# Fitting a minibinder to the helices of Psb27

An arginine stands out from one helix of the target, the photosystem II protein Psb27 of Fistulifera solaris. In the starting design, an aspartate, a phenylalanine and another arginine from a 75-residue minibinder gather around it. Every structure and binding outcome described here is computed rather than measured.

Target sequence: MVKRTILLLAALTASTSAFTPLQTDTARRNFLQNTATAGAALVLLPTAPAWAELEVPPQSTEYTFPTDWGLTFKYEEDAAKVRKHMLIATALAKGAPDMEDFGKNLKKEMVDFVSYYRRFPKVAGKPSFSTLYTSINVVAGHYTSYGYKYPLPEKRRKRLYQEYAEIEKSLKRGR

Starting binder: SPLERMLAALEDAQRNFPRITRSPDDRVFTHYIITLNGVAEPLLAGDMDEEERALLAATRRMIAEIQRGRREAFA

Predicted complex (target, then binder):
């Protein structure tokens, strides 16, 4: 394990021997993912959010498999749709029917959404896009680490529900 | 194990580096960036041992190199 990590790090260093300082701070706005990623305060929620006194909503194996996959290329419509499908993913319990197919469809939709919209400065600068991108990273990371059949753990669901509420609020304001 | 899956994701990104940075299909780039960002997120949540610190550092470097290579290919 450590040897493979060290070898991979060494290979990366060799392939990029001519370092220039990374200009991540300001210059990459038009295709910015670093700002959204770097600005992701994954760190702390010491303050009790609206969910603090309640357990995370219970998971269920019952859901309606969506039939409205895909972008319409209208940002507010697409952002709301992706959020809606991610809410379903967050609520799924182990053993939900077609859970793997659902996860694969959602992963594709999340990639398509980010890929299309991250290029537009008017969209990439929106709080709704920034928060949704953060939520997408959490869900995609879960699928990478645990596959499509394993439900999201409580800690991540708690965070995601807070972010989904922020996204809805922002979208209602046209942001 | 989750650590082994994370390392496998990083190795897959290394193997696909030319495709990630050069493909005209931006979904290839986005897929790998989202995947690698997702690998980094759990590591930031707690104390890391030496192996986890090395994995985080390698992941962040890979993300930066992919973004740089993509900018250069499509600037």

The binder's helix 2 lies across target V111, V114, S115 and that arginine, R118, and reaches toward target R156 and R159. Helices 1 and 3 touch the target's N-terminal stretch. Each mutant is made from, and compared with, the parent sequence, meaning the best design so far.

## Helix 3 and the target's N-terminal stretch

Problem: What happens when E65Q and R68S remove two charges from binder helix 3?

Solution: Predicted binding is about the same, and neither edit is kept. Binder Q65 only grazes target T16, where E65 makes a hydrogen bond, and S68 loses the arginine's hydrogen bond to target T20. These peripheral bonds appear dispensable.

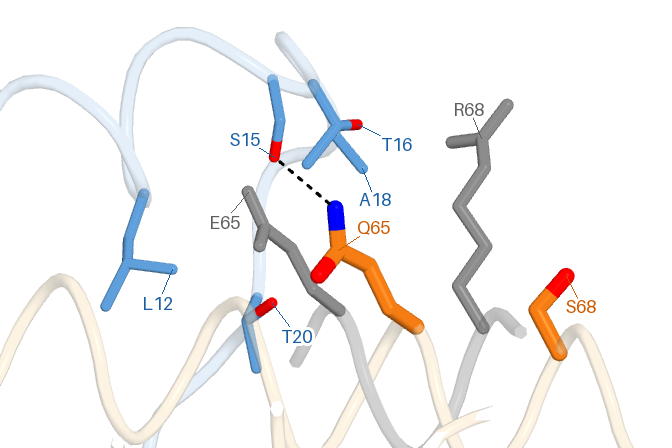
E65Q and R68S near target T16 and T20, with old side chains gray, new ones orange and target residues blue. In every panel, a dashed line is a polar contact in that particular model; the text goes by what most predictions agree on, which may be fewer bonds.

## Helix 2 and the target's arginines

Problem: How does E41D, which shortens an acidic side chain on binder helix 2, fare?

Solution: It is predicted to strengthen binding and enters the parent sequence. Binder E41 forms salt bridges with target R156 and R159, while D41 keeps only the latter. The pose shifts, bringing binder I34 against target K107 and binder V39 against target T144, so the shorter acid may let the helix settle more favorably.

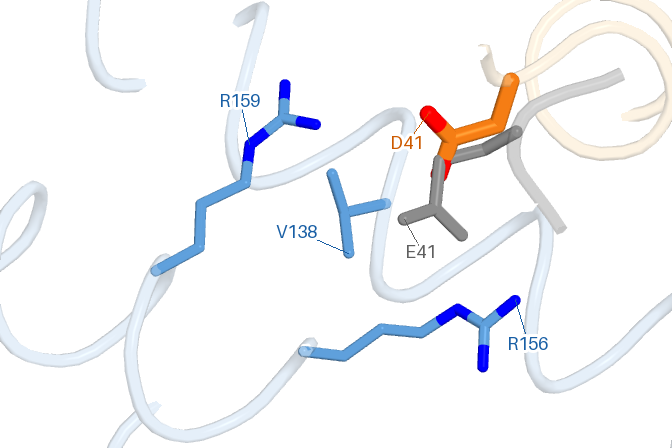
E41D beside target V138, R156 and R159.

Problem: What does R27V do near the start of binder helix 2?

Solution: The edit is predicted to weaken binding greatly and is dropped. Binder R27 rests against target V111 and makes a backbone hydrogen bond to S115, despite the target's positive K108 nearby. The mutant cannot be placed reliably. Short, branched valine may lack the reach of arginine or unsettle the helix.

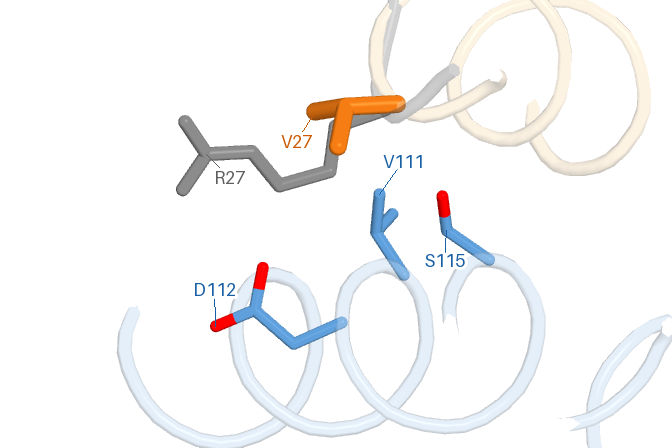
R27V, overlaid on the parent's pose, with target V111, D112 and S115.

Problem: What follows from F29L, which trades a ring on binder helix 2 for an aliphatic side chain?

Solution: Much weaker binding is predicted, so F29 stays. Its ring lies against target R118, whereas leucine finds no lasting contact. The binder shifts and its N37 loses a hydrogen bond to target Y133. A flat aromatic face plausibly suits arginine's charged group better than leucine does.

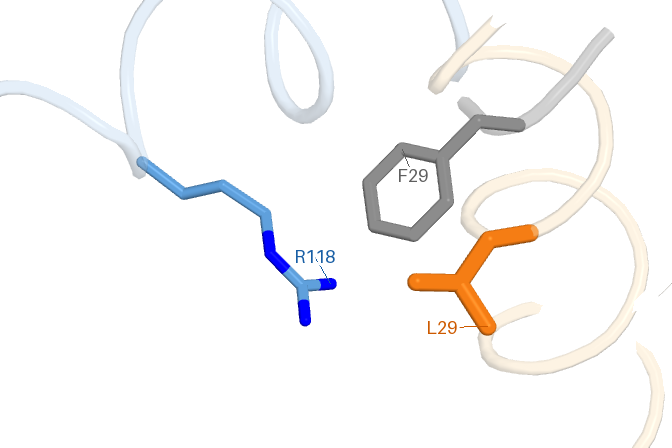
F29L next to target R118.

Problem: What if F29L is combined with G38K, further along the same helix?

Solution: This pair is also predicted to weaken binding sharply and is discarded. In the parent sequence, F29 meets target R118 and G38 just brushes target N137 and G141; the mutant has no dependable pose. Lysine might crowd that spot, but F29L is damaging alone, so the effect of G38K is unknown.

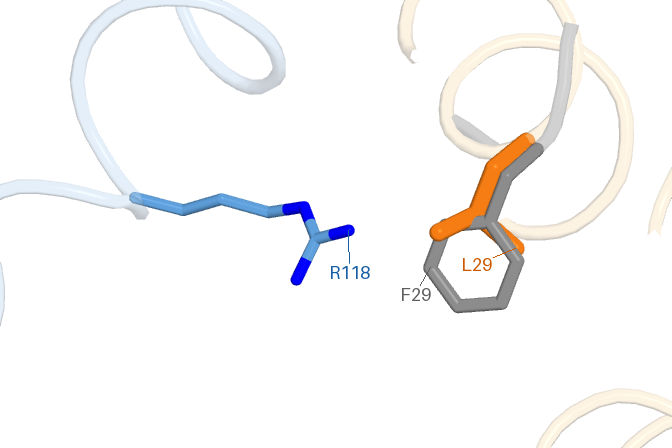
F29L from the double mutant, overlaid on the parent's pose, with target R118.

## The flanking helices and a connecting loop

Problem: Does the negative charge that Q14E adds to binder helix 1 matter?

Solution: Predicted binding holds level, and the parent sequence stands. Binder Q14 only skims target A11 and S15, and E14 has no steady partner, so there seems to be little at stake.

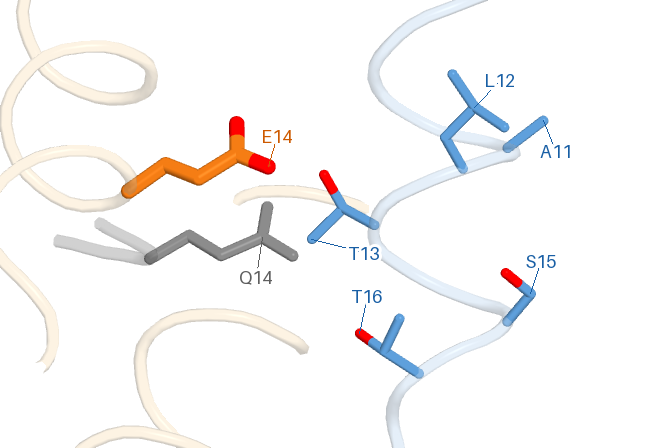
Q14E near target A11 and S15.

Problem: How does M48L, in the loop after binder helix 2, affect the complex?

Solution: It leaves predicted binding essentially unchanged and is not kept. Neither side chain holds a contact with the target. A shift brings binder M6 against target S145 without evident benefit.

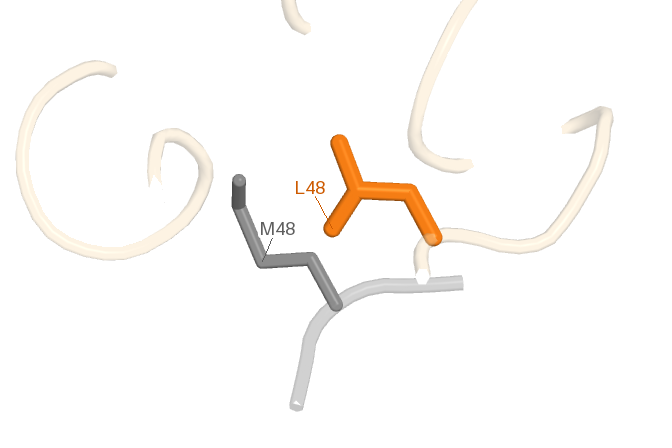
M48L, with no target residue close enough to draw.

Problem: What comes of E4Q, which neutralizes an acid on binder helix 1?

Solution: No real change in binding is predicted, and E4 stays. Glutamine gives up the salt bridge between binder E4 and target R4. Exposed ion pairs compete with water, which may explain why this one counts for little.

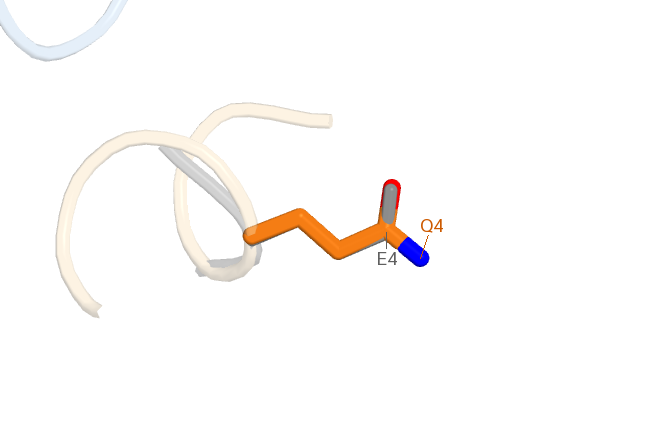
E4Q, with the old binder laid onto the new pose.

Problem: What is the effect of E51D, a shorter acid on binder helix 3?

Solution: Binding is predicted to stay much the same, so the edit is set aside. Binder D51 hydrogen-bonds to target T5, which E51 simply leans on, while binder V39 loses touch with target T144.

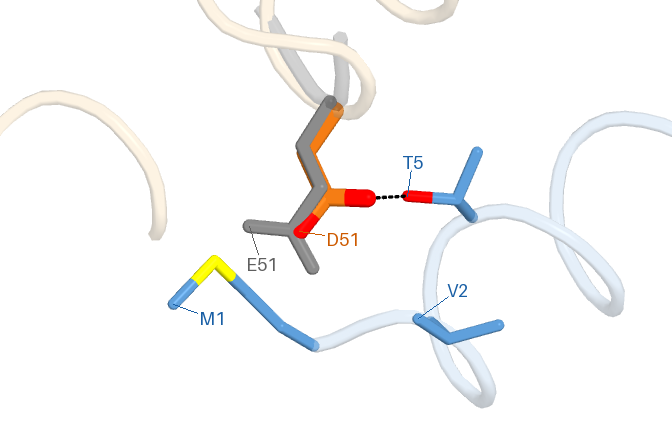
E51D beside target M1, V2 and T5.

## The patch from target V111 to R118

Problem: How does the binder respond to T30L on helix 2 together with E51H on helix 3?

Solution: The pair is predicted to weaken binding severely, and neither edit is retained. In the parent sequence, T30 nestles among target V111, V114 and S115, and E51 touches target T5. No reliable pose emerges for the mutant. Leucine may be too bulky for the threonine's niche, though a role for histidine cannot be excluded.

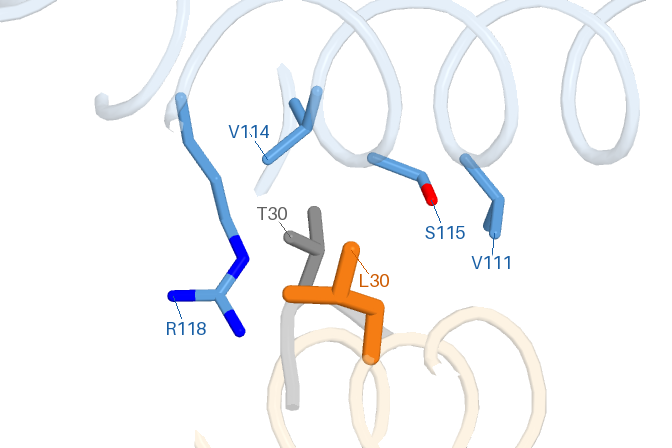
T30L among target V111, V114, S115 and R118.

Problem: What happens when F29M gives the binder a long, flexible side chain facing target R118?

Solution: A large loss of binding is predicted, and F29 again stays. Methionine makes only glancing contact with the arginine that the ring rests on. As with leucine, the pose shifts and binder N37 loses its bond to target Y133, suggesting that hydrophobicity alone is not enough here.

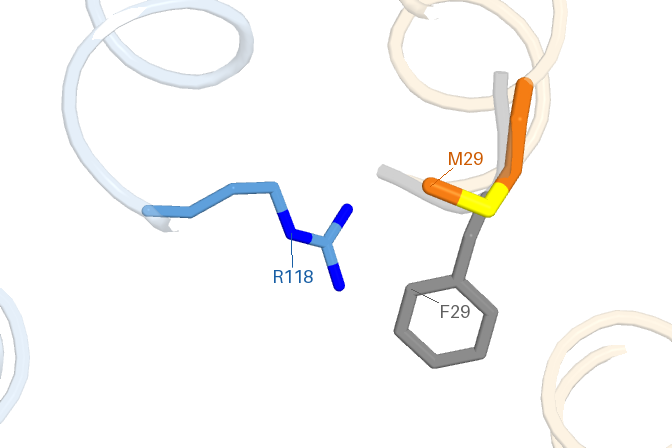
F29M next to target R118.

## The far end of helix 2 and the start of helix 3

Problem: Does moving a side-chain branch with L43I, on binder helix 2, make a difference?

Solution: Predicted binding hardly moves, and the edit is left out. Binder I43 reaches target K155 and R159, whereas L43 has no steady contact. The contacts do not explain why this brings no gain.

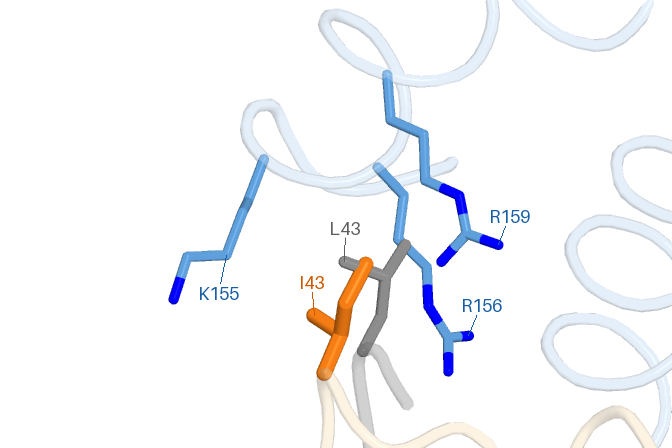
L43I near target K155, R156 and R159.

Problem: What does E50D change at the start of binder helix 3?

Solution: The mutant is predicted to bind about as well as the parent sequence, which is retained. Neither acid engages the target consistently, and the charge is conserved.

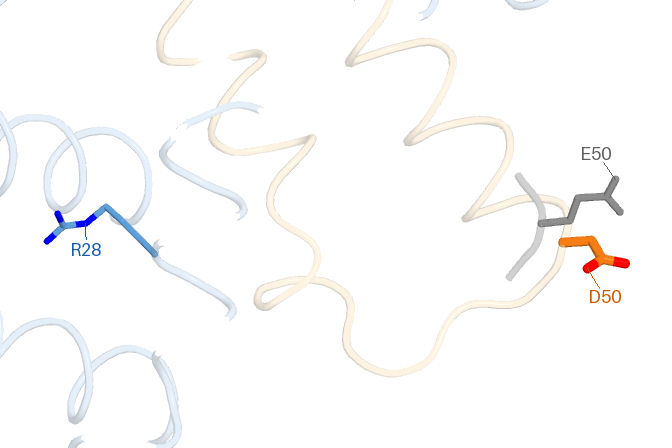
E50D with target R28.

Problem: How do L7R on binder helix 1 and N37Q on helix 2 fare together?

Solution: They are predicted to strengthen binding, and both join the parent sequence. Binder N37 hydrogen-bonds to target Y133 and touches N137; the longer Q37 bonds to both and lies against the tyrosine. Binder R7 loses the leucine's faint contact with target L8, and in the shifted pose binder T30 gains a hydrogen bond to target R118. Glutamine's reach is a plausible explanation, but neither edit is tested alone.

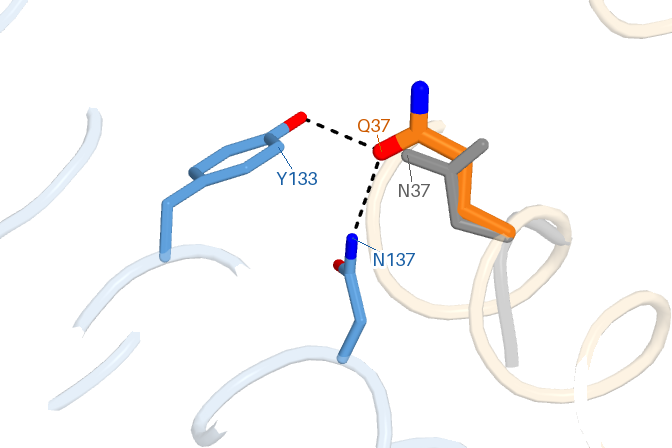
N37Q beside target Y133 and N137.

Problem: What results from P42F, which puts an aromatic ring late in binder helix 2?

Solution: Stronger binding is predicted, and the edit is carried forward. Binder P42 sits against target R156, while F42 reaches target S145 and Y146 and makes a backbone hydrogen bond to R156. As the pose adjusts, binder D41 meets target V138, and binder I34 exchanges target K107 and A140 for V114 and I136. The ring probably adds useful packing, and removing proline may also relax the helix.

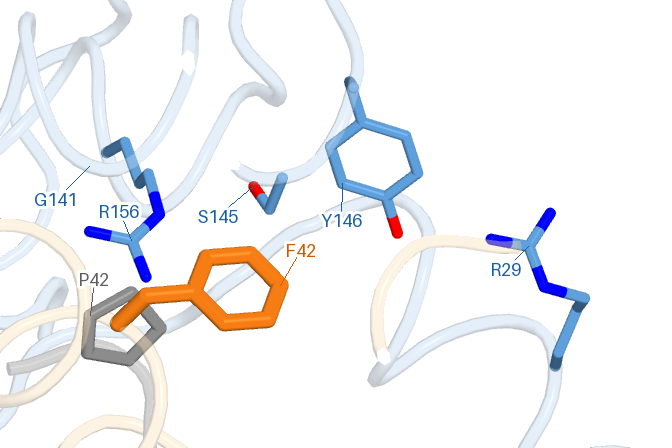
P42F with target S145, Y146 and R156.

## Beside target R118

Problem: What does F29Y do by adding a hydroxyl to the binder's ring?

Solution: It is predicted to leave binding about the same, and F29 remains. Tyrosine loses steady contact with target R118, and binder T30 loses its hydrogen bond there, while binder R70 moves against that arginine despite their like charges. Direct contact with R118 therefore cannot fully explain position 29. A ring may help by supporting the binder's shape, or this parent sequence may be more tolerant than the one that receives leucine and methionine.

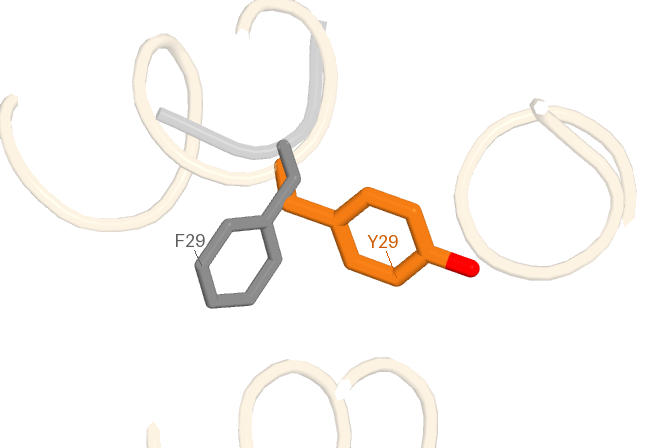
F29Y, with the old binder laid onto the new pose.

## The whole interface

The best design carries L7R, N37Q, E41D and P42F. It is predicted to bind far more strongly than the starting design, with a confidently modelled interface.

Final binder: SPLERMRAALEDAQRNFPRITRSPDDRVFTHYIITLQGVADFLLAGDMDEEERALLAATRRMIAEIQRGRREAFA

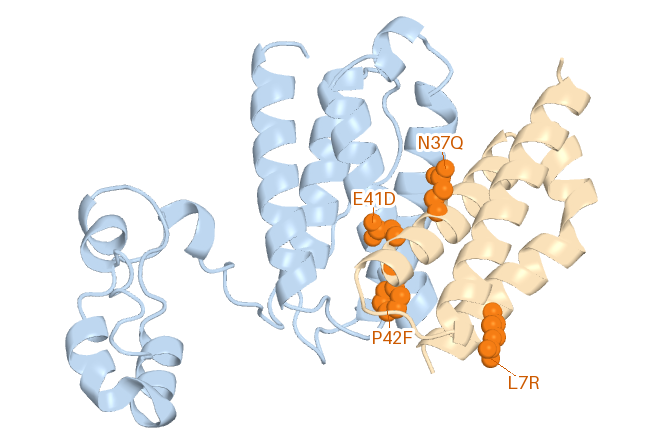
The final complex, with the target pale blue, the binder pale orange and the changed side chains as orange spheres.

The predictions favor a binder anchored by helix 2. At one end, acidic D26 pairs with target R118, while small T30 and hydrophobic I34 cover target V111 and V114. Further along, they favor glutamine at binder position 37 facing target Y133 (tested only alongside L7R), a short acid at 41 facing target R156 and R159, and phenylalanine at 42 against target S145 and Y146, where binder helix 1 also rests.

They also favor keeping arginine at binder position 27 and an aromatic ring at 29. The edits they disfavor are R27V, F29L, F29M and the pairing of T30L with E51H. Conservative edits in the loop or facing the target's N-terminal stretch make little predicted difference.